# Designing a minibinder against Competence protein F

The target was Competence protein F from Dialister micraerophilus.

Target sequence: MNFLSSLISLLFPFTCPECGKALKEGDFWCDICLRKNLNIHLINSSFNEYLDGCYTLSNYDKGIRRALIQLKYNNQKSRKKSIEYMVESFNYWDRFKKYKLVVPIPLSKQRLEERGYNQVDLIFKDVFKRKNFFYKSNLLIKKRNTKVQSKLRKKDRKENMKNVFIVNKRFNIKDKNILLLDDIYTSGATMLYAAKALKKAGAKSVMGFVVSSGAI

Starting binder: MSVEMYRMLIRRAIAIMGIIIEMLKKEGASPDVIERFRRIRERIKREYEGSSTPAELDEVRDKALDAVDGMARVYEGDSTPEEVLRELE

This is the structural model for those sequences.
């Protein structure tokens, strides 16, 4: 865990992110607050040329937002059970029937080495493996953003983000239906650029699935 | 969570924002980005100073956490300053 992550971890006492009650080790939420944050639906604005839509488990409310930030900076793998419960509460599994190849939005190689884990894997990996999906953590690669000194313009930074994802050449995804996972859907830009990379590499269709969304 | 704990966490978050902003300045982030992040930090500090109830403090804590995460994403290269400023301003 790097210096910055160590500092940010100090912001997360062992309490429920919604109500602030103390938690037992292994818990991430109190049960009542977790259930209140569930709002499973298809994000209306998530349909586009590259994406068949994106399901979310919850609205982008403060409790779930805090929980996702906490998971990112507080490496407490023992707390994943409550997050897995949230994922298993999803009740439209039949809509994923054809999307057997499951791909998390990746961290860059540098960020994965620094952090030691991808929070998307903590959230989804074990649940999807138990449900007999083919979970491939290394299929999609996020390129490192170079910190080009001094002369990097706003336009150049924006263009780098549009082309940040590539498909690992060791995988043949031609004609595959892919389920793309992330923790948060906000503007949809991440999901769009990742889905575009998958489609350009030959994927037949891409569906999204996230924990939380502020999009309608 | 007690009022005392809310206040401690918010003050920590404000301090951490300051640290990230100085790290960004050292890395050569544009003066415009630095100034706008400082304005966000000062806004949260003022909201904190005007807050007294657990509900008010919880809202400020939420904004402070979002700001810390956003500024950290810029420092780590995970998000552009423009994306984060749109979220926080």
């Amino acid at each position: 865990m790097n210096f910055l992550s160590s500092l940010i971890s100090l912001l997360f006492p062992f309490t429920c992110p919604e109500c602030g009650k103390a938690l037992k080790e292994g818990d991430f939420w109190c049960d009542i607050c977790l259930r209140k944050n569930l709002n499973i639906h298809l994000i209306n604005s998530s349909f586009n040329e590259y994406l068949d839509g994106c399901y979310t488990l919850s609205n982008y409310d403060k409790g779930i937002r805090r929980a996702l930030i906490q998971l990112k900076y507080n490496n407490q793998k023992s707390r994943k059970k409550s997050i897995e419960y949230m994922v298993e509460s999803f009740n439209y599994w039949d809509r994923f029937k054809k999307y057997k190849l499951v791909v998390p939005i990746p961290l860059s190689k540098q960020r994965l080495e620094e952090r030691g884990y991808n929070q998307v894997d903590l959230i989804f990996k074990d649940v999807f493996k138990r449900k007999n999906f083919f979970y491939k953590s290394n299929l999609l690669i996020k390129k490192r953003n170079t910190k080009v000194q001094s002369k990097l313009r706003k336009k150049d930074r924006k263009e780098n983000m549009k082309n940040v994802f590539i498909v690992n050449k060791r995988f043949n995804i031609k004609d595959k239906n892919i389920l793309l996972l992330d923790d948060i859907y906000t503007s949809g830009a991440t999901m769009l650029y990742a889905a575009k990379a998958l489609k350009k590499a030959g994927a037949k269709s891409v569906m999204g699935f996230v924990v939380s969304s502020g999009a309608i | 969570m007690s009022v005392e704990m809310y206040r401690m966490l918010i003050r920590r978050a404000i301090a951490i924002m300051g640290i990230i902003i100085e790290m960004l300045k050292k890395e050569g982030a544009s003066p415009d980005v630095i100034e706008r992040f400082r304005r966000i930090r000062e806004r949260i500090k003022r909201e904190y100073e005007g807050s007294s109830t657990p509900a008010e403090l919880d809202e400020v804590r939420d904004k402070a956490l979002d700001a810390v995460d956003g500024m950290a994403r810029v420092y780590e290269g995970d998000s552009t300053p423009e994306e984060v400023l749109r979220e926080l301003e």

Every structure and outcome here was computed, from predictions of how the two chains meet, and none was measured.

## Helix 3 and the loops

Round 1 gave the starting binder lysine in place of Glu59, isoleucine in place of Asp62, glutamine in place of Glu76 and glutamate in place of Asp78. Predicted binding was far weaker, with no reliable placement on the target. Glu59 had formed a salt bridge with target Lys62, and Asp62 with target Arg65 and Arg66. Removing acids from this basic patch was a plausible cause, though no mutation was isolated.

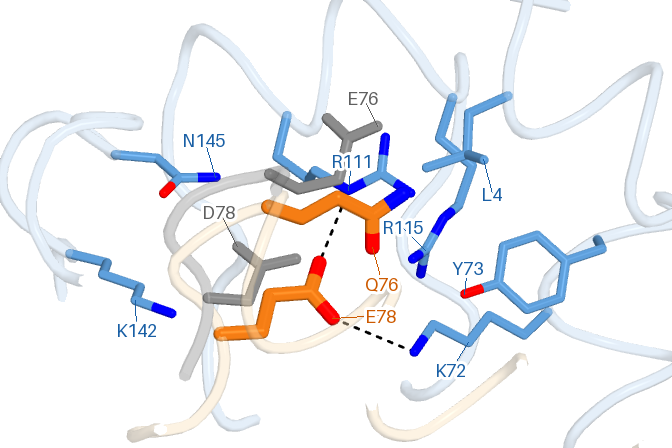
Glutamine at 76 and glutamate at 78 near target Arg111 and Lys142, with old side chains gray, new ones orange and target residues blue. Only one of the repeated predictions is pictured each time, with dashes for its possible hydrogen bonds; the discussion ignores those that don't recur across predictions.

In round 2, aspartate in place of binder Glu27 left predicted binding about the same. The shorter acid lost this loop's salt bridge with target Lys147, suggesting that the pairing mattered little.

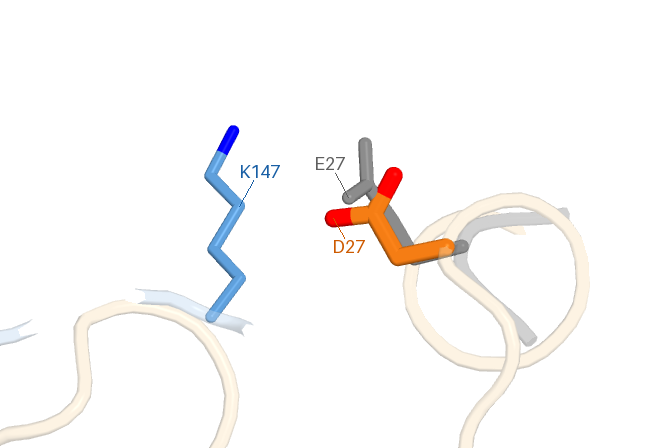
Aspartate in place of Glu27, beside target Lys147.

Round 3 put alanine in place of binder Glu76, on helix 3, with little predicted effect. The glutamate had rested against target Arg111 in a salt bridge, whereas alanine only grazed it. This pairing also appeared dispensable.

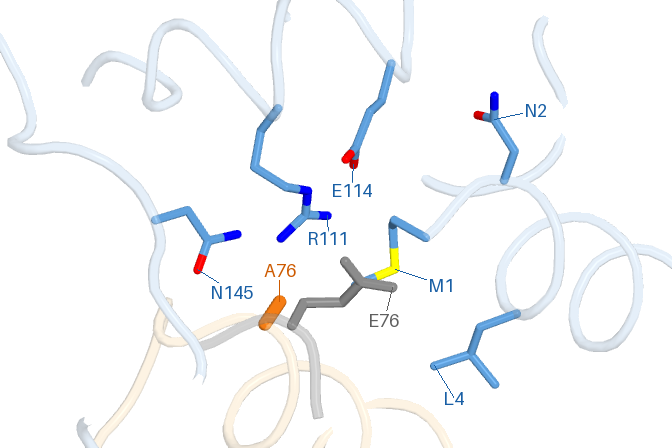
Alanine in place of Glu76, near target Arg111, Glu114 and Asn145.

Tyrosine in place of binder Arg61, in round 4, was predicted to strengthen binding. The arginine had held a positive charge close to target Arg66. Tyrosine instead packed against that residue and hydrogen-bonded to the backbone of target Leu11, so the gain probably combined relief of repulsion with new contacts. This design became the current lead.

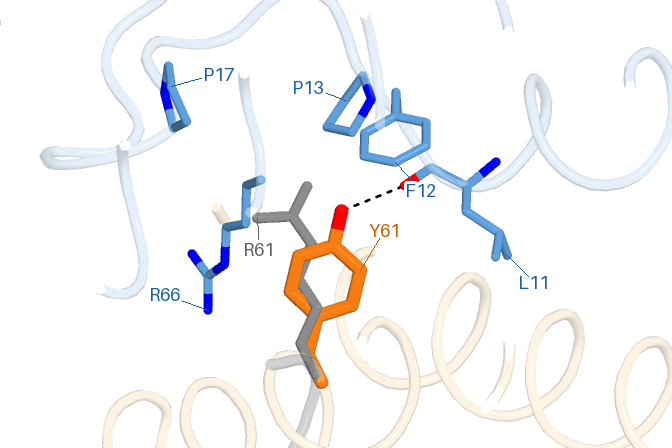
Tyrosine in place of Arg61, among target Leu11, Phe12, Pro13 and Arg66.

## Helix 1 and the surrounding contacts

Round 5 combined glycine in place of binder Arg12, lysine in place of Glu76, asparagine in place of Pro81 and proline in place of Glu82. Together they were predicted to destabilize the complex greatly. The binder shifted, losing Arg12's hydrogen bond to the target Leu10 backbone and helix 4's hold on target Lys154 and Arg157. Lys76 lay against target Met1 instead of Arg111. The damage could not be assigned to one mutation.

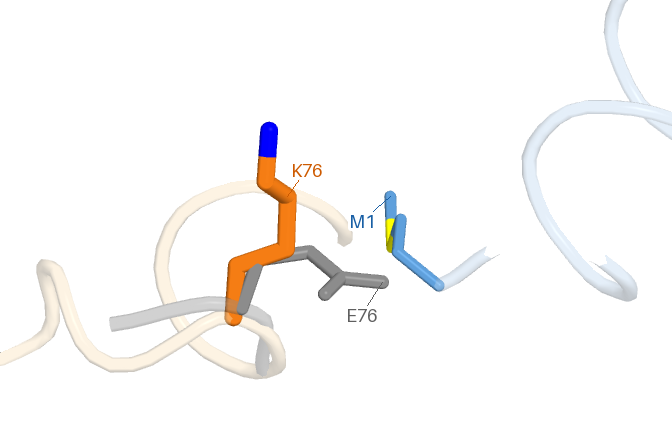
Lysine in place of Glu76 near target Met1, with the earlier binder superimposed on the new pose.

Predicted binding hardly changed in round 6, with glutamine in place of binder Glu22. Neither side chain at this helix 1 position made lasting contact with the target.

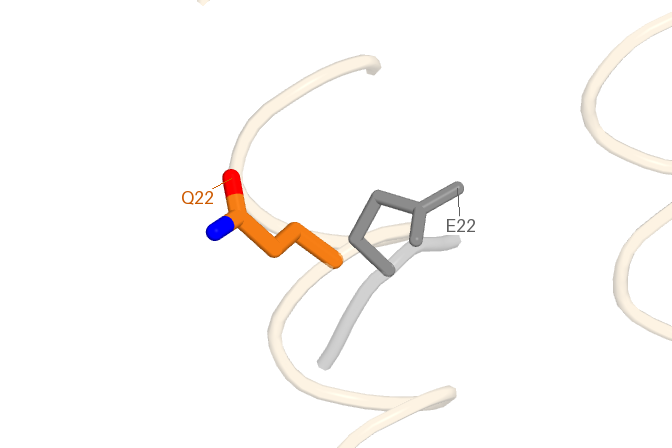
Glutamine in place of Glu22, with no target residue near enough to draw.

Round 7 placed tyrosine in place of binder Ala13 and was predicted to weaken binding severely. Alanine had fitted against target Leu11, but with tyrosine no dependable arrangement emerged. The likely explanation was that helix 1 lay too close to the target to admit a ring.

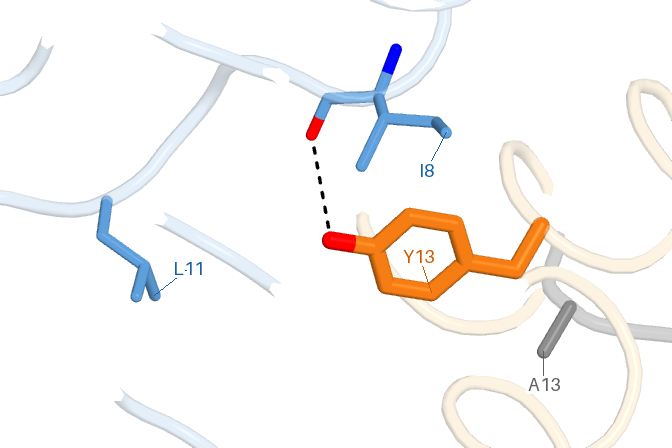
Tyrosine in place of Ala13, beside target Ile8 and Leu11.

With asparagine in place of binder Asp58, round 8 gave weaker predicted binding. This helix 3 aspartate had formed salt bridges with target Lys62 and Arg66. Asparagine still hydrogen-bonded to Arg66, and binder Glu59 picked up Lys62, but that evidently fell short. Because the two side chains are nearly the same shape, the comparison pointed to the charge itself.

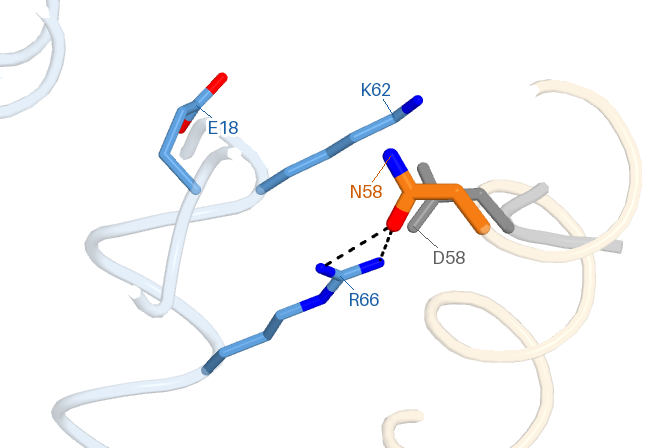
Asparagine in place of Asp58, near target Lys62 and Arg66.

Round 9, phenylalanine in place of binder Tyr75, made no real difference to predicted binding. Both rings only brushed target Leu4 from helix 3, and the hydroxyl seemed unnecessary.

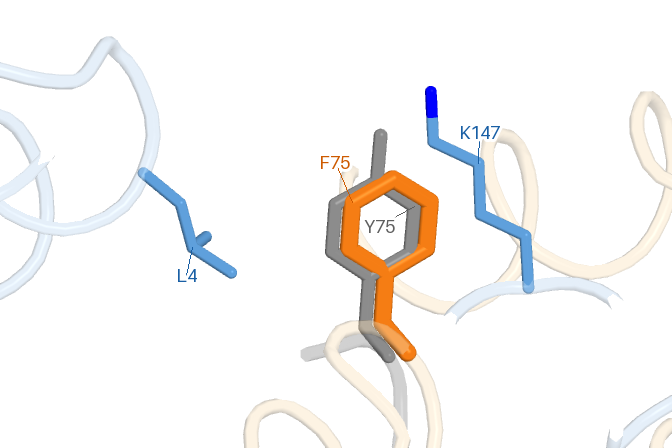
Phenylalanine in place of Tyr75, near target Leu4 and Lys147.

In round 10, proline in place of binder Ala13 was predicted to destabilize the complex sharply. The binder moved, position 13 left target Leu11, and binder Leu9 and Arg12 lost their contacts with the stretch from target Leu10 to Pro13. Proline lacks a backbone NH and may have distorted helix 1. Taken with tyrosine, it suggested a need for a small, helix-compatible residue.

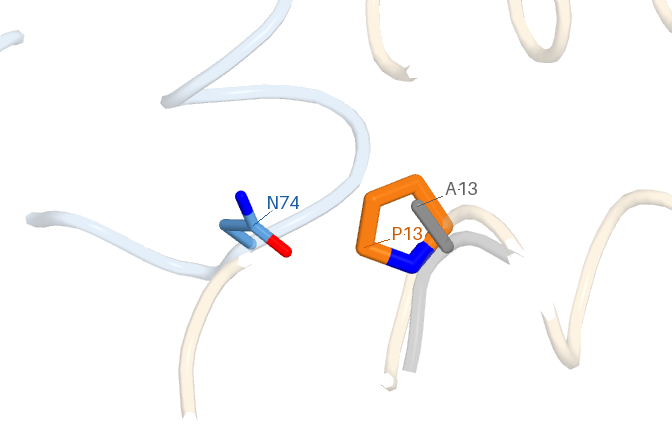
Proline in place of Ala13 near target Asn74, with the earlier binder superimposed on the new pose.

## The middle of helix 3

Round 11 introduced alanine in place of binder Glu27, phenylalanine in place of both Leu65 and Ala72, and alanine in place of Glu83. Predicted binding fell a long way. Leu65 had packed against target Leu11, Phe12 and Arg66; its replacement kept only Phe12 and added Ile69. Phe72 gained target Leu4, Ile8 and Tyr73, while both new alanines stayed clear of the target. The rings may have crowded the interface, but neither was tested alone.

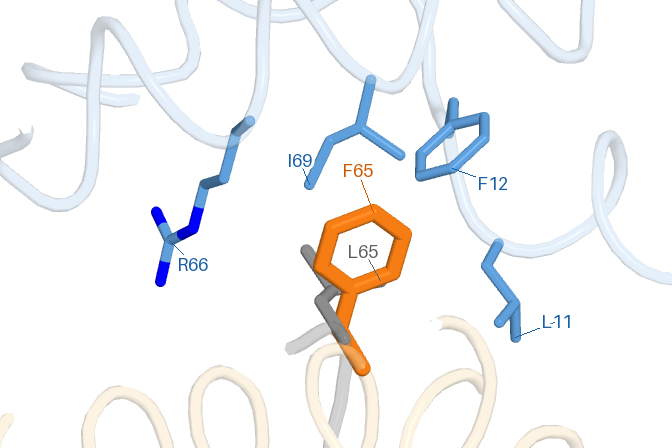
Phenylalanine in place of Leu65, among target Leu11, Phe12, Arg66 and Ile69.

Glycine in place of binder Leu65 was predicted to weaken binding in round 12. The packing against target Leu11, Phe12 and Arg66 vanished, leaving only a faint contact with target Ile69. Lost hydrophobic burial was the likely cost, perhaps compounded by glycine's poor helix propensity.

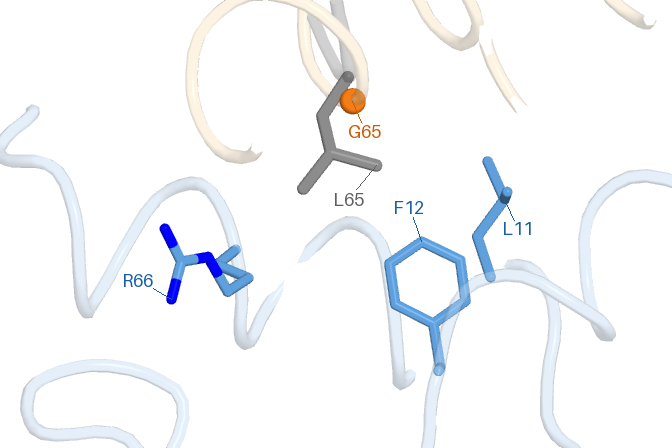
Glycine in place of Leu65, near target Leu11, Phe12 and Arg66.

Round 13 brought glutamate in place of binder Gly18, glutamine in place of Glu22, proline in place of Gly28 and leucine in place of Asp66. Predicted binding was stronger, and the current lead took on all four. Leu66 exchanged a salt bridge with target Arg65 for packing against it, plausible because arginine has a nonpolar stem. Positions 18 and 22 made no steady contact, and Pro28 only skimmed target Lys151. Replacing glycines may have steadied the fold, but no single mutation could be credited, and Gln22 alone had been neutral.

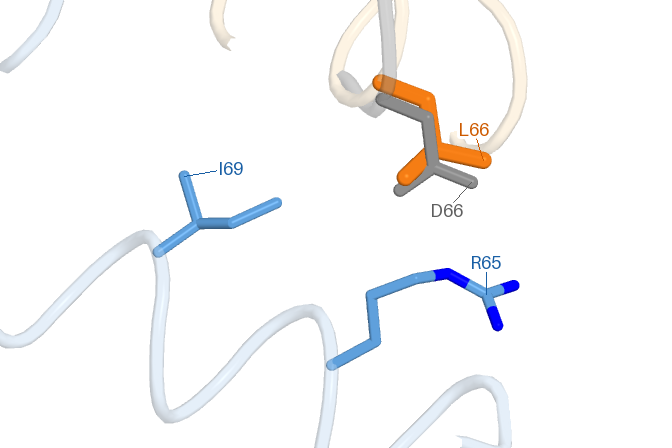
Leucine in place of Asp66, beside target Arg65 and Ile69.

## The hydrophobic face and its polar rim

In round 14, glutamine in place of binder Glu76 left predicted binding essentially unchanged. It still lay against target Arg111, with a hydrogen bond replacing the salt bridge, and no longer put a like charge near target Glu114. As with alanine, the acid seemed optional.

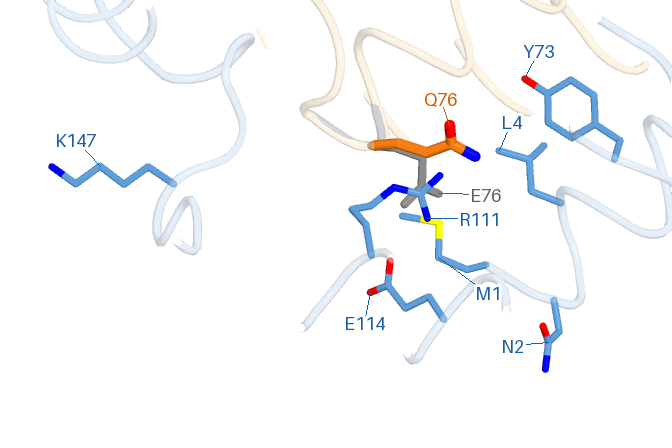
Glutamine in place of Glu76, near target Arg111 and Glu114.

Round 15 used threonine in place of binder Met1, phenylalanine in place of both Ala13 and Asp69, and glutamine in place of Gly77. The set was predicted to weaken binding drastically, and no trustworthy complex formed. Met1 had touched target Pro13, and Asp69 had made a salt bridge with target Lys72 and a hydrogen bond to target Tyr73. Phenylalanine could supply neither bond, and a ring at 13 echoed round 7, though the causes were not separated.

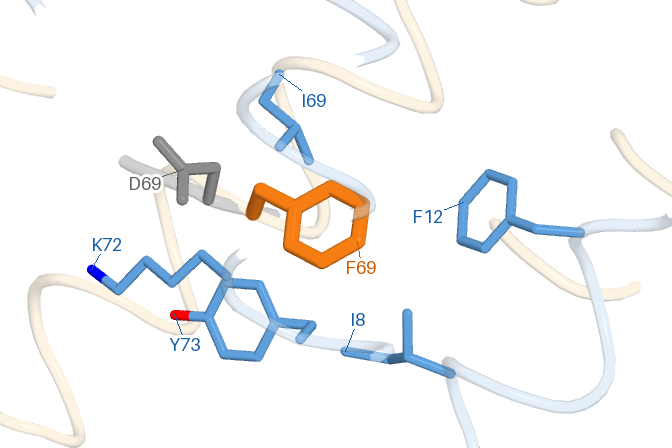
Phenylalanine in place of Asp69, among target Ile69, Lys72 and Tyr73.

Round 16 put asparagine in place of binder Leu9, threonine in place of Ile19, tyrosine in place of Leu66 and aspartate in place of Glu82. Predicted binding was much weaker. The smaller polar residues gave up Leu9's packing on target Leu11 and Pro13, and Ile19's on target Leu7. Tyr66 reached target Tyr60 as well as Arg65, while Asp82 kept the salt bridge to target Arg157 but lost Lys154. Eroding helix 1's hydrophobic face was a reasonable, unproven explanation.

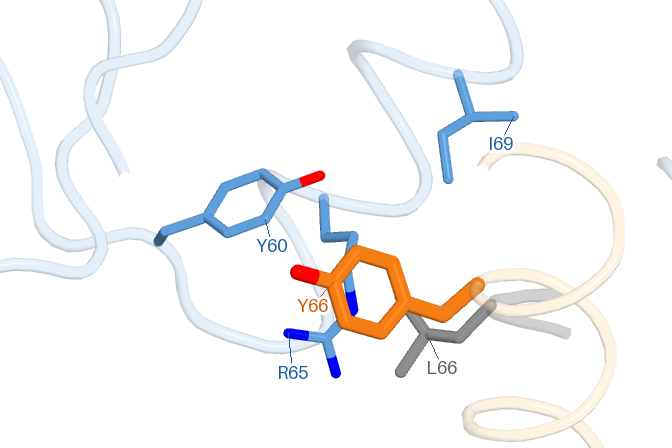
Tyrosine in place of Leu66, near target Tyr60, Arg65 and Ile69.

## The interface as a whole

The best design came from round 13 and carried Glu18, Gln22, Pro28, Tyr61 and Leu66. Its interface was modelled with confidence, and its predicted binding was far stronger than the starting binder's.

Final binder: MSVEMYRMLIRRAIAIMEIIIQMLKKEPASPDVIERFRRIRERIKREYEGSSTPAELDEVYDKALLAVDGMARVYEGDSTPEEVLRELE

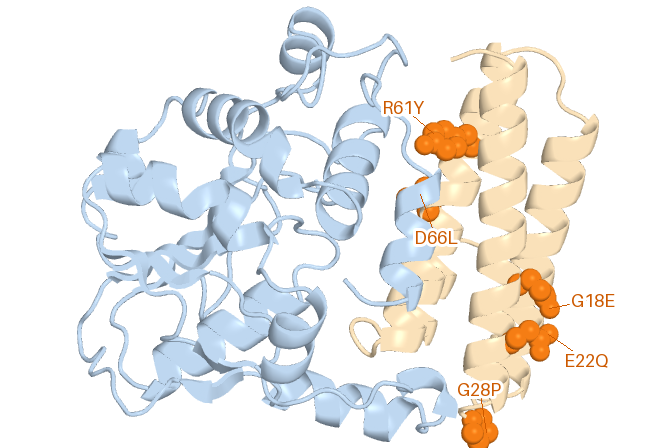
The final complex, with the target pale blue, the binder pale orange and side chains that differ from the start as orange spheres.

The predictions favored covering target Leu4, Leu7, Ile8, Leu11, Phe12 and Pro13 with aliphatic side chains at binder positions 9, 16, 19, 20, 65 and 68, and a small alanine at 13. Of these, only 13 and 65 were probed alone. Beside the basic patch of target Lys62, Arg65 and Arg66, they favored an acid at binder 58 and tyrosine over arginine at 61, with leucine compatible at 66. Binder Asp62, Asp69 and Glu82 also kept salt bridges, although their importance was tested only in combinations.

Binder positions 22, 27, 75 and 76 tolerated the single mutations tried. What the predictions disfavored was a ring or proline at 13, loss of the charge at 58, loss of the side chain at 65 and, less certainly, polar replacements on helix 1's hydrophobic face.